# Mutating a minibinder against a thioesterase domain-containing protein

Target, a thioesterase domain-containing protein: MTPADHPLPRVETELEIPFHDIDMMEVAWHGHYVRYLEIARCRLLESIEYNYPQMKASGYAWPVIDLRIRYAAPIRFAQRIRIEARISEWEHRLKVDYTIRCADSGKRLTRAWTIQVAVGLNDQEMCLASPPSLLERLIAWQETRS

Starting minibinder: QPISPENQRLIEKARREVEEFARRNPGSPEAERLAERFGRALADSRSQQELRTALLQVILAVRRAAAEAQ

Predicted complex (target, then binder):
């Protein structure tokens, strides 16, 4: 990557879907998808050193306030999936975009996003702009990957 | 209100990145918007914390624009 090509943080996470996630239609029950997204999001936040312990230490909670999951194709028994998670918005809210693919075929199965906002731990007020603690981690992550 | 040493460093960093983007993208409307945003960060911020946030946002915005211009 060149200095002018500063990507946004992104990670891939592989999961094998356990049998107990499978419903009577032999596909992963739609409610479990939130947990799959959370696993990938935690890996993403860890990669920028801004996971939940760092958020708390900086004085903020980051509740998920919105999400969307588009179930384009089912996840089936014993499938290995690969979840790409990437930060797409940071200025006023933390938006993470997700793509779930079959690990073996590369077929796209799911697209999703989550939105988190910073809430001050001391005053319980929602921040209108993302705090410097997030912005500094994004810049630091970019500069360590130059 | 004197500008903190940390914000002085951020101002210089943001200025360099805005100017480099403008040099690489002459006449670009995005380069003009980023320069104006940087100017507003300097002119309109009312505290060290507000200035710091605005400068960090300018740096990230320039970097996104540079990535998209490729």
């Amino acid at each position: 990557m060149t200095p002018a090509d500063h990507p946004l943080p992104r990670v891939e996470t592989e999961l094998e879907i356990p049998f107990h996630d499978i419903d009577m239609m032999e596909v992963a029950w739609h409610g479990h998808y939130v947990r799959y997204l959370e696993i990938a999001r935690c890996r993403l936040l860890e990669s920028i050193e801004y996971n939940y312990p760092q958020m708390k230490a900086s004085g903020y909670a980051w509740p998920v306030i919105d999400l969307r999951i588009r179930y384009a194709a089912p996840i089936r028994f014993a499938q290995r999936i690969r979840i790409e998670a990437r930060i797409s918005e940071w200025e006023h809210r933390l938006k993470v975009d997700y793509t779930i693919r079959c690990a073996d075929s590369g077929k796209r199965l799911t697209r999703a996003w989550t939105i988190q906002v910073a809430v001050g731990l001391n005053d319980q007020e929602m921040c209108l702009a993302s705090p410097p603690s997030l912005l500094e981690r994004l810049i630091a992550w970019q500069e360590t990957r130059s | 209100q004197p500008i903190s040493p940390e914000n002085q460093r951020l101002i210089e960093k943001a200025r360099r990145e805005v100017e480099e983007f403008a040099r690489r993208n002459p006449g670009s409307p995005e380069a003009e918007r980023l320069a104006e945003r940087f100017g507003r960060a300097l002119a309109d911020s009312r505290s060290q914390q507000e200035l710091r946030t605005a400068l960090l946002q300018v740096i990230l915005a320039v970097r996104r624009a540079a990535a998209e211009a490729q």

All structures and outcomes here were predicted by a model, not measured in an experiment.

## Step 1: L56->S/R64->K

On the binder's third helix, L56 lay against target P132, L135, E136 and I139, while R64 touched target W90 and hydrogen-bonded to the S88 backbone. The model predicted impaired binding, so the starting design stayed. S56 reached only target L135, and K64 merely grazed S88. Either loss could have been responsible.

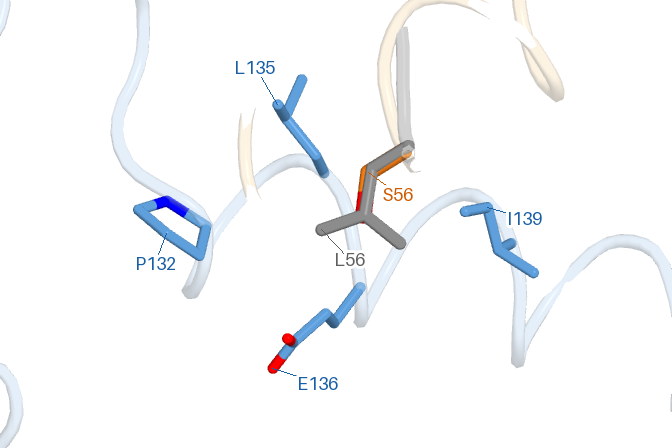
L56->S near target P132, L135, E136 and I139, with the old side chain gray, the new one orange and target residues blue. Only one of the repeated predictions is pictured each time, with dashes for its possible hydrogen bonds; the text counts only contacts that most of the models share.

## Step 2: R63->N

Binder R63, also on helix 3, touched target H6, hydrogen-bonded to Q142 and formed a salt bridge with E143. The mutation loosened the predicted grip and was dropped. The shorter, neutral asparagine kept only target Q142, so losing the charge pair probably mattered in this setting.

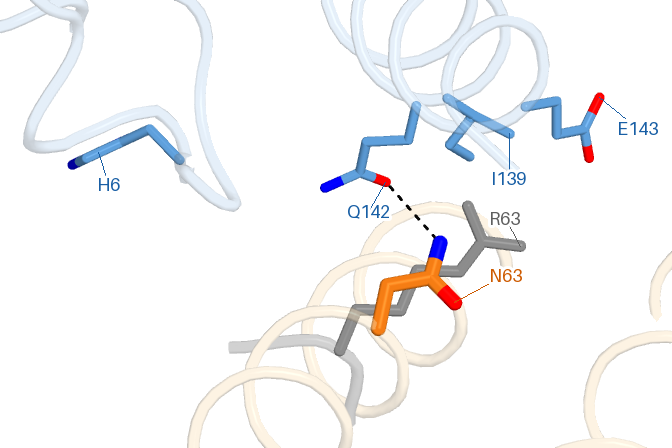
R63->N near target H6, Q142 and E143.

## Step 3: Q57->S/L60->Q/A66->L

Binder Q57 touched target L135 and hydrogen-bonded to the E91 backbone, L60 nestled among target W90, L135, L138 and I139, and A66 brushed target A4. Predicted binding fell sharply, and the trio was discarded. The model could not place this variant reliably, leaving no contacts to interpret.

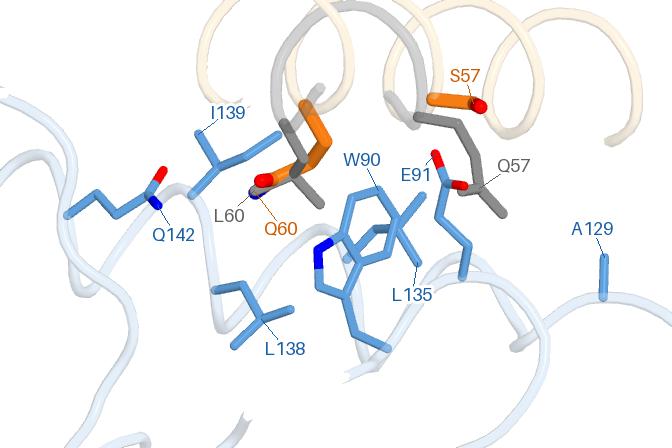
L60->Q and Q57->S near target W90, E91, L135 and I139.

## Step 4: L56->F

Phenylalanine replaced the binder leucine that met target P132, L135, E136 and I139. This variant was predicted to underperform the best design so far and was rejected. F56 touched the same residues, so the contacts did not explain the loss. A rigid ring may simply have fitted less well.

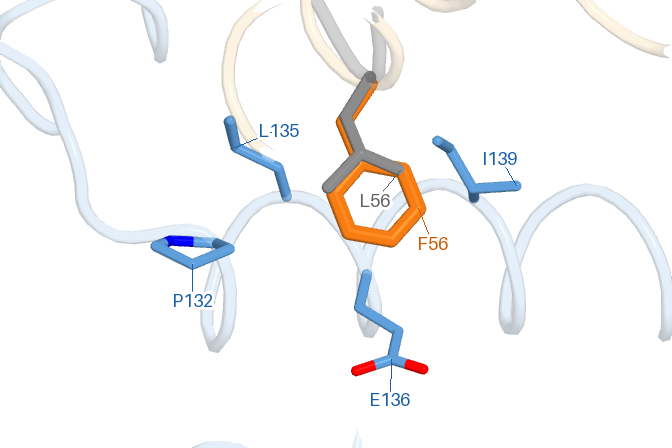
L56->F near target P132, L135, E136 and I139.

## Step 5: Q70->H

The binder's last residue, Q70, only skimmed target A4. The mutation seemed not to matter for predicted binding and was not kept. H70 found no lasting partner, suggesting that this tip contributed little.

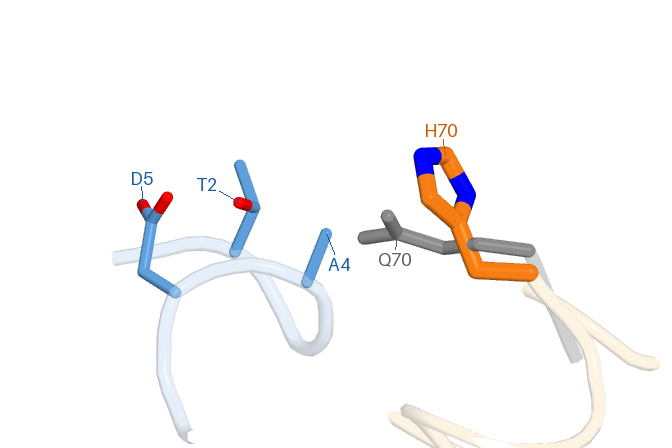
Q70->H near target T2, A4 and D5.

## Step 6: F38->Y

F38, on the binder's second helix, had no persistent target contact. The prediction looked like a wash, and phenylalanine stayed. Tyrosine did not engage the target either, so its added hydroxyl presumably had nothing to offer there.

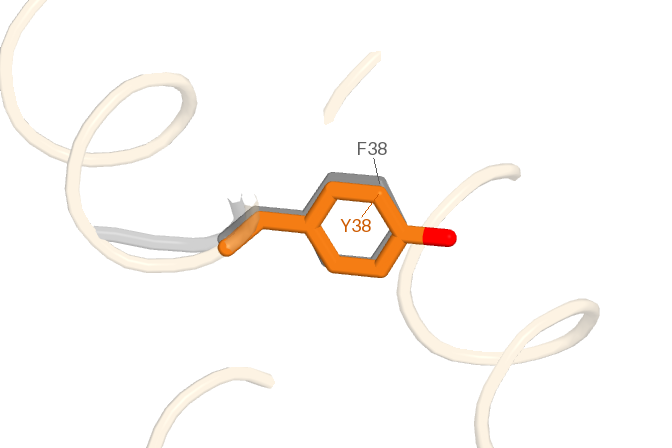
F38->Y, with no target residue close enough to draw.

## Step 7: R64->Q

Binder R64 rested against target W90 and hydrogen-bonded to the S88 backbone. The model predicted improved binding, making this the best design so far. Q64 hydrogen-bonded to target W90 instead. Binder Q57 also moved against W90, giving up target L135 and its bond to the E91 backbone. Glutamine's reach and polar tip may have suited the tryptophan's surroundings better.

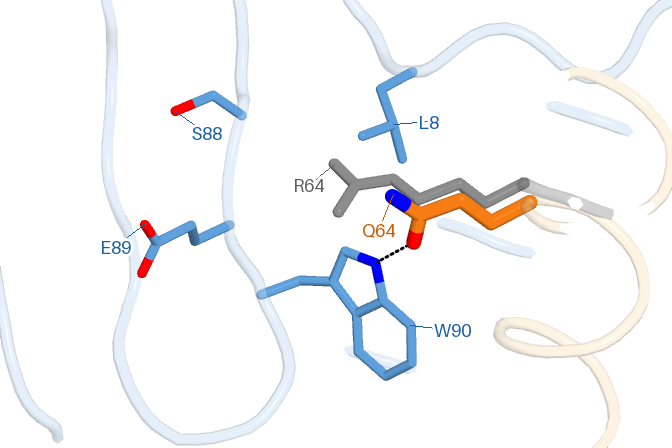
R64->Q near target L8, S88 and W90.

## Step 8: Q49->E/R52->K/A61->R

Along binder helix 3, Q49 grazed target P132, R52 touched P132 and paired with E136, and A61 skimmed target W90. The predicted grip tightened, and all three mutations were carried forward.

E49 had no stable partner, while K52 kept both target contacts and lay closer along E136. R61 leaned on target W90 and formed a salt bridge with E91. Arginine can both cover a ring and pair with an acid, a plausible source of the gain, though it was not tested alone. Binder E6 also came near target E136, a like charge.

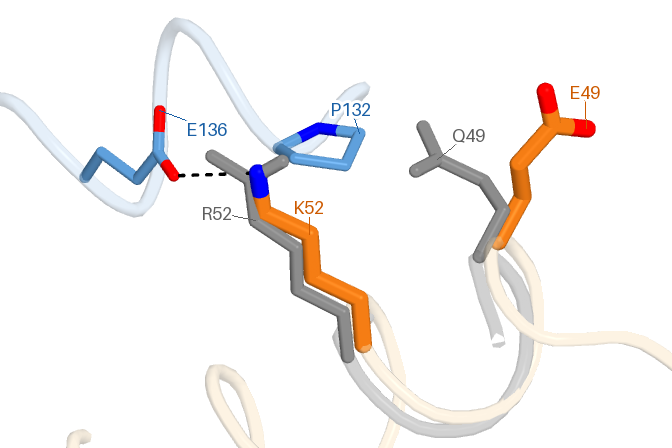
R52->K and Q49->E near target P132 and E136.

## Step 9: L60->Q

Binder L60 sat in the hydrophobic patch of target W90, L135, L138 and I139. Predicted binding dropped steeply, so leucine stayed. Q60 kept target W90 and hydrogen-bonded to Q142 but abandoned the other three. A hydrogen bond apparently could not repay the lost nonpolar packing, which might also explain step 3.

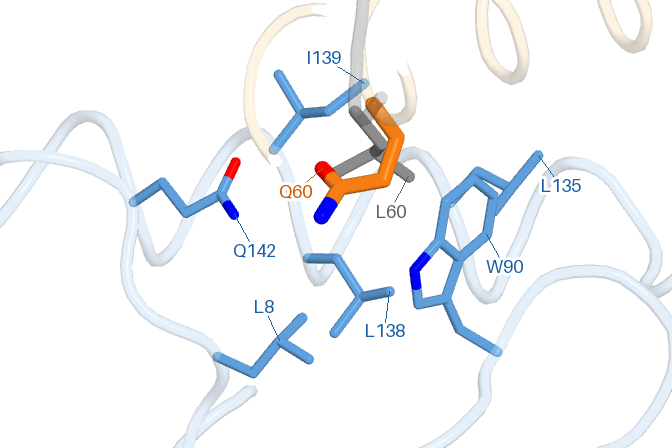
L60->Q near target W90, L135, L138, I139 and Q142.

## Step 10: R37->K/R61->K/R63->I

Binder R37, on helix 2, and R61 both paired with target E91, with R61 also touching W90. Binder R63 bonded to target Q142 and E143. The variant was predicted to bind less well than the best design so far and was set aside. Both lysines preserved their contacts, but I63 only rested against target Q142, and binder L60 lost target L135. The missing polar bonds at 63 were a likely, though unisolated, cause.

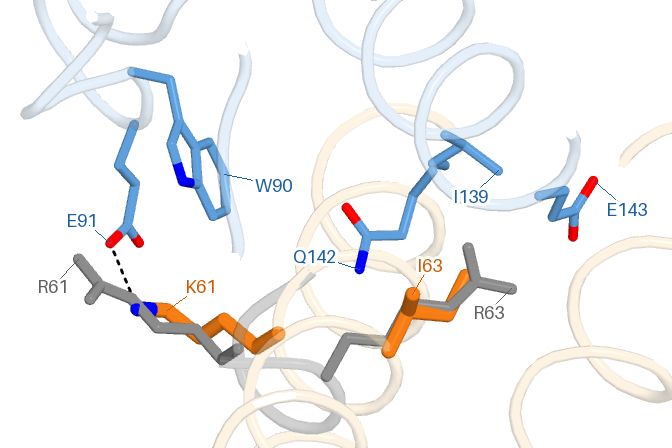
R63->I and R61->K near target W90, E91, Q142 and E143.

## Step 11: A35->R

Binder A35, on helix 2, made no regular contact with the target. The mutation appeared to leave predicted binding alone and was not adopted. Even arginine's long side chain found no steady partner.

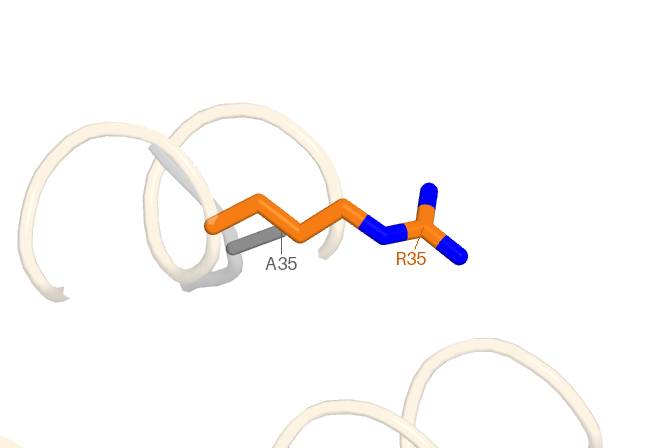
A35->R, with no target residue within drawing range.

## Step 12: R61->K/R63->N/Q64->E

Binder R61 engaged target W90 and E91, R63 held target Q142 and E143, and Q64 by now only brushed target P7 and W90. The computed result was essentially a tie, so none was kept. K61 preserved its contacts, and N63 held target Q142 but lost E143. E64 settled against target P7, L8 and W90, hydrogen-bonding to W90. Gains at 64 may have offset the loss at 63.

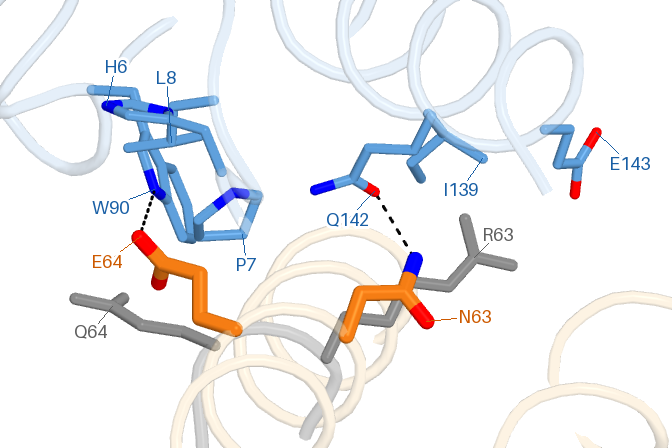
R63->N and Q64->E near target P7, L8, W90, Q142 and E143.

## Step 13: E6->Y/L56->Y/R63->S

Binder E6, on helix 1, lay near target E136, L56 covered the target patch from P132 to I139, and R63 bonded to target Q142 and E143. The model predicted severely impaired binding, and the set was rejected. No trustworthy binding arrangement emerged. Steps 2 and 4 cast suspicion on positions 63 and 56, but the effects could not be separated.

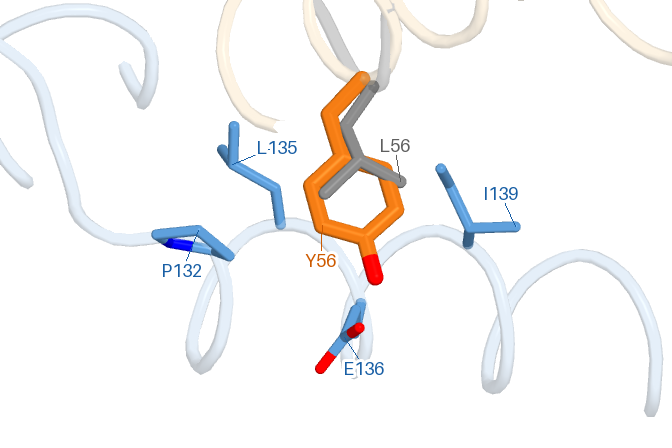
L56->Y, with the variant overlaid on the earlier design's pose, near target P132, L135, E136 and I139.

## Step 14: E68->Y

Binder E68, late in helix 3, had no consistent target partner. The predicted grip stayed about as it was, and glutamate remained. Y68 just reached target P3, probably too lightly to matter.

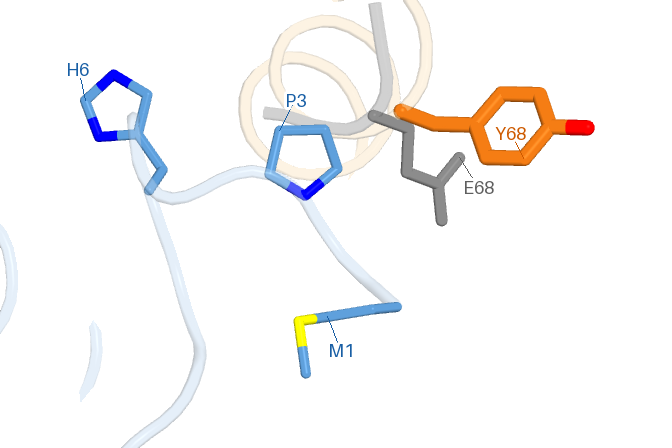
E68->Y near target M1, P3 and H6.

## Step 15: Q64->N

Binder Q64 lightly touched target P7 and W90. Predicted binding was greatly reduced, so glutamine stayed. N64, one methylene shorter, grazed target L8 and W90. Binder Q57 regained its bond to the target E91 backbone, and binder E17 moved away from target E143. These modest changes did not explain so large a loss, though insufficient reach may have contributed.

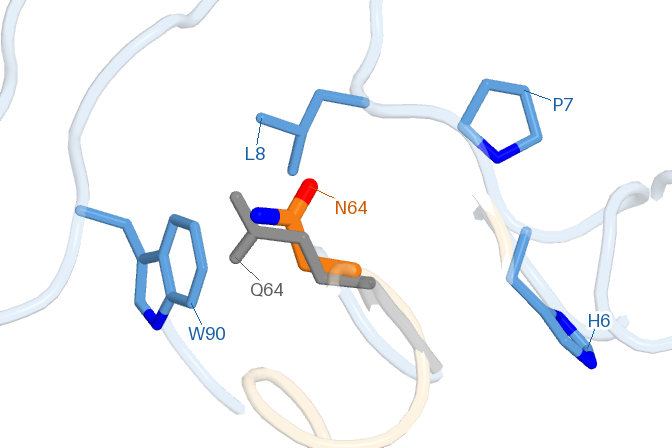
Q64->N near target P7, L8 and W90.

## Step 16: K52->P/Q57->F/Q70->M

Binder K52 touched target P132 and paired with E136, Q57 lay against target W90 and E91, and Q70 was free. The variant was predicted to fall far short of the best design so far and was discarded. F57 added target A129 and L135, and M70 reached target A4, but P52 lost its partners. Proline removed a salt bridge and may have distorted helix 3, possibly outweighing the added contacts.

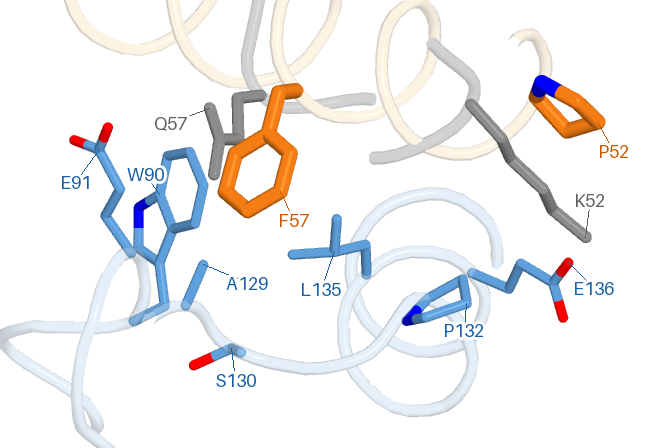
Q57->F and K52->P near target W90, E91, P132, L135 and E136.

## Step 17: E17->K/R63->N

Binder E17, on helix 1, sat near the like-charged target E143, while R63 paired with E143 and hydrogen-bonded to Q142. The mutations appeared to help predicted binding, and both were carried forward.

K17 formed a salt bridge with target E143, and N63 hydrogen-bonded to both Q142 and E143. Binder Q64 also settled against target P7 and L8 and hydrogen-bonded to W90. R63->N alone had hurt the starting design, so lysine plausibly removed a repulsion and took over arginine's charge pairing. E17->K was never tested alone, however.

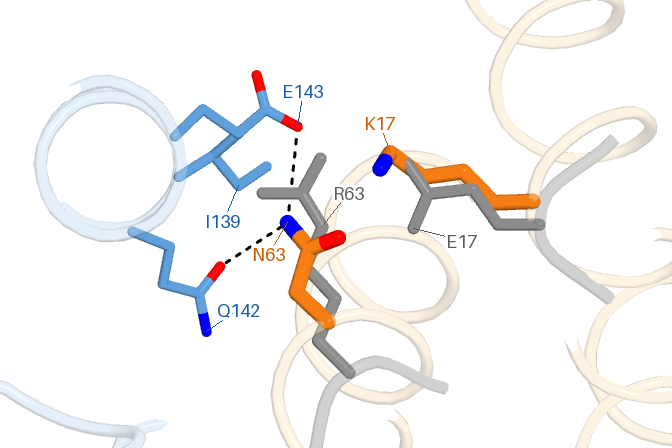
R63->N and E17->K near target I139, Q142 and E143.

## Step 18: E49->D/L56->V/L60->M

Binder E49 skimmed target P132, while L56 and L60 together covered the target's hydrophobic patch. The prediction looked like a large step backward, and none was retained. D49 made no lasting contact, V56 lost target E136 and I139, and M60 kept leucine's partners while adding Q142. Binder Q57 traded target W90 for L135, N63 lost its bond to target E143, and E68 left target P7. Valine's short reach was a reasonable suspect, but the combination prevented firm blame.

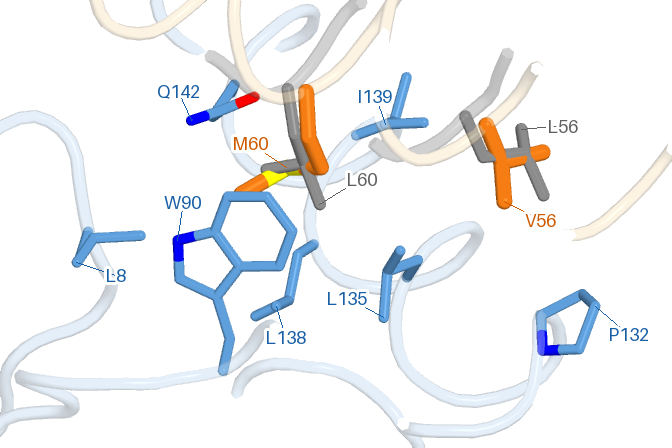
L60->M and L56->V near target W90, P132, L135, L138 and I139.

## The final design

The best design overall came from step 17 and carried E17->K/Q49->E/R52->K/A61->R/R63->N/Q64 in place of the original R64. It was predicted to bind far better than the start, with a confidently modelled interface.

Final sequence: QPISPENQRLIEKARRKVEEFARRNPGSPEAERLAERFGRALADSRSQEELKTALLQVILRVNQAAAEAQ

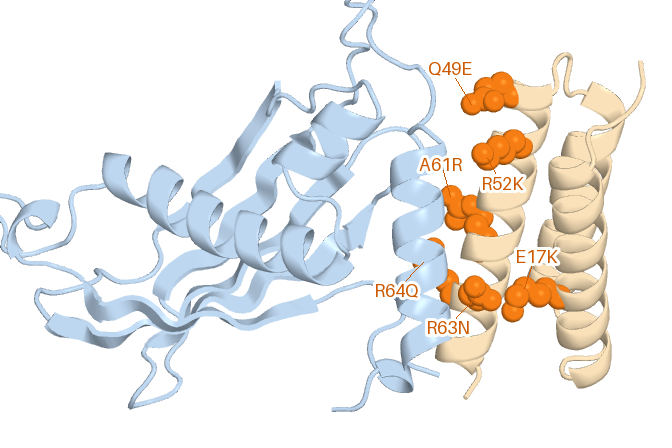
The whole final complex, with the target pale blue, the binder pale orange and side chains that differ from the start as orange spheres.

## What this target wants

The predictions favored a hydrophobic center on binder helix 3, with L56, I59 and L60 covering target W90, P132, L135, L138 and I139. Every variant replacing either leucine fared worse, although several carried other mutations.

Around that center, they favored positive binder residues facing target acids: R37 and R61 at E91, K52 at E136, and K13 and K17 at E143. Binder Q57 and Q64 flanked target W90, with Q64 also reaching P7 and L8. Binder N63 served target Q142 and E143, but appeared in an improved design only alongside K17.

The predictions argued against small or aromatic residues at binder position 56, glutamine at 60, asparagine at 64 and, less certainly, proline at 52. The single mutations at 35, 38, 68 and 70 offered no predicted gain.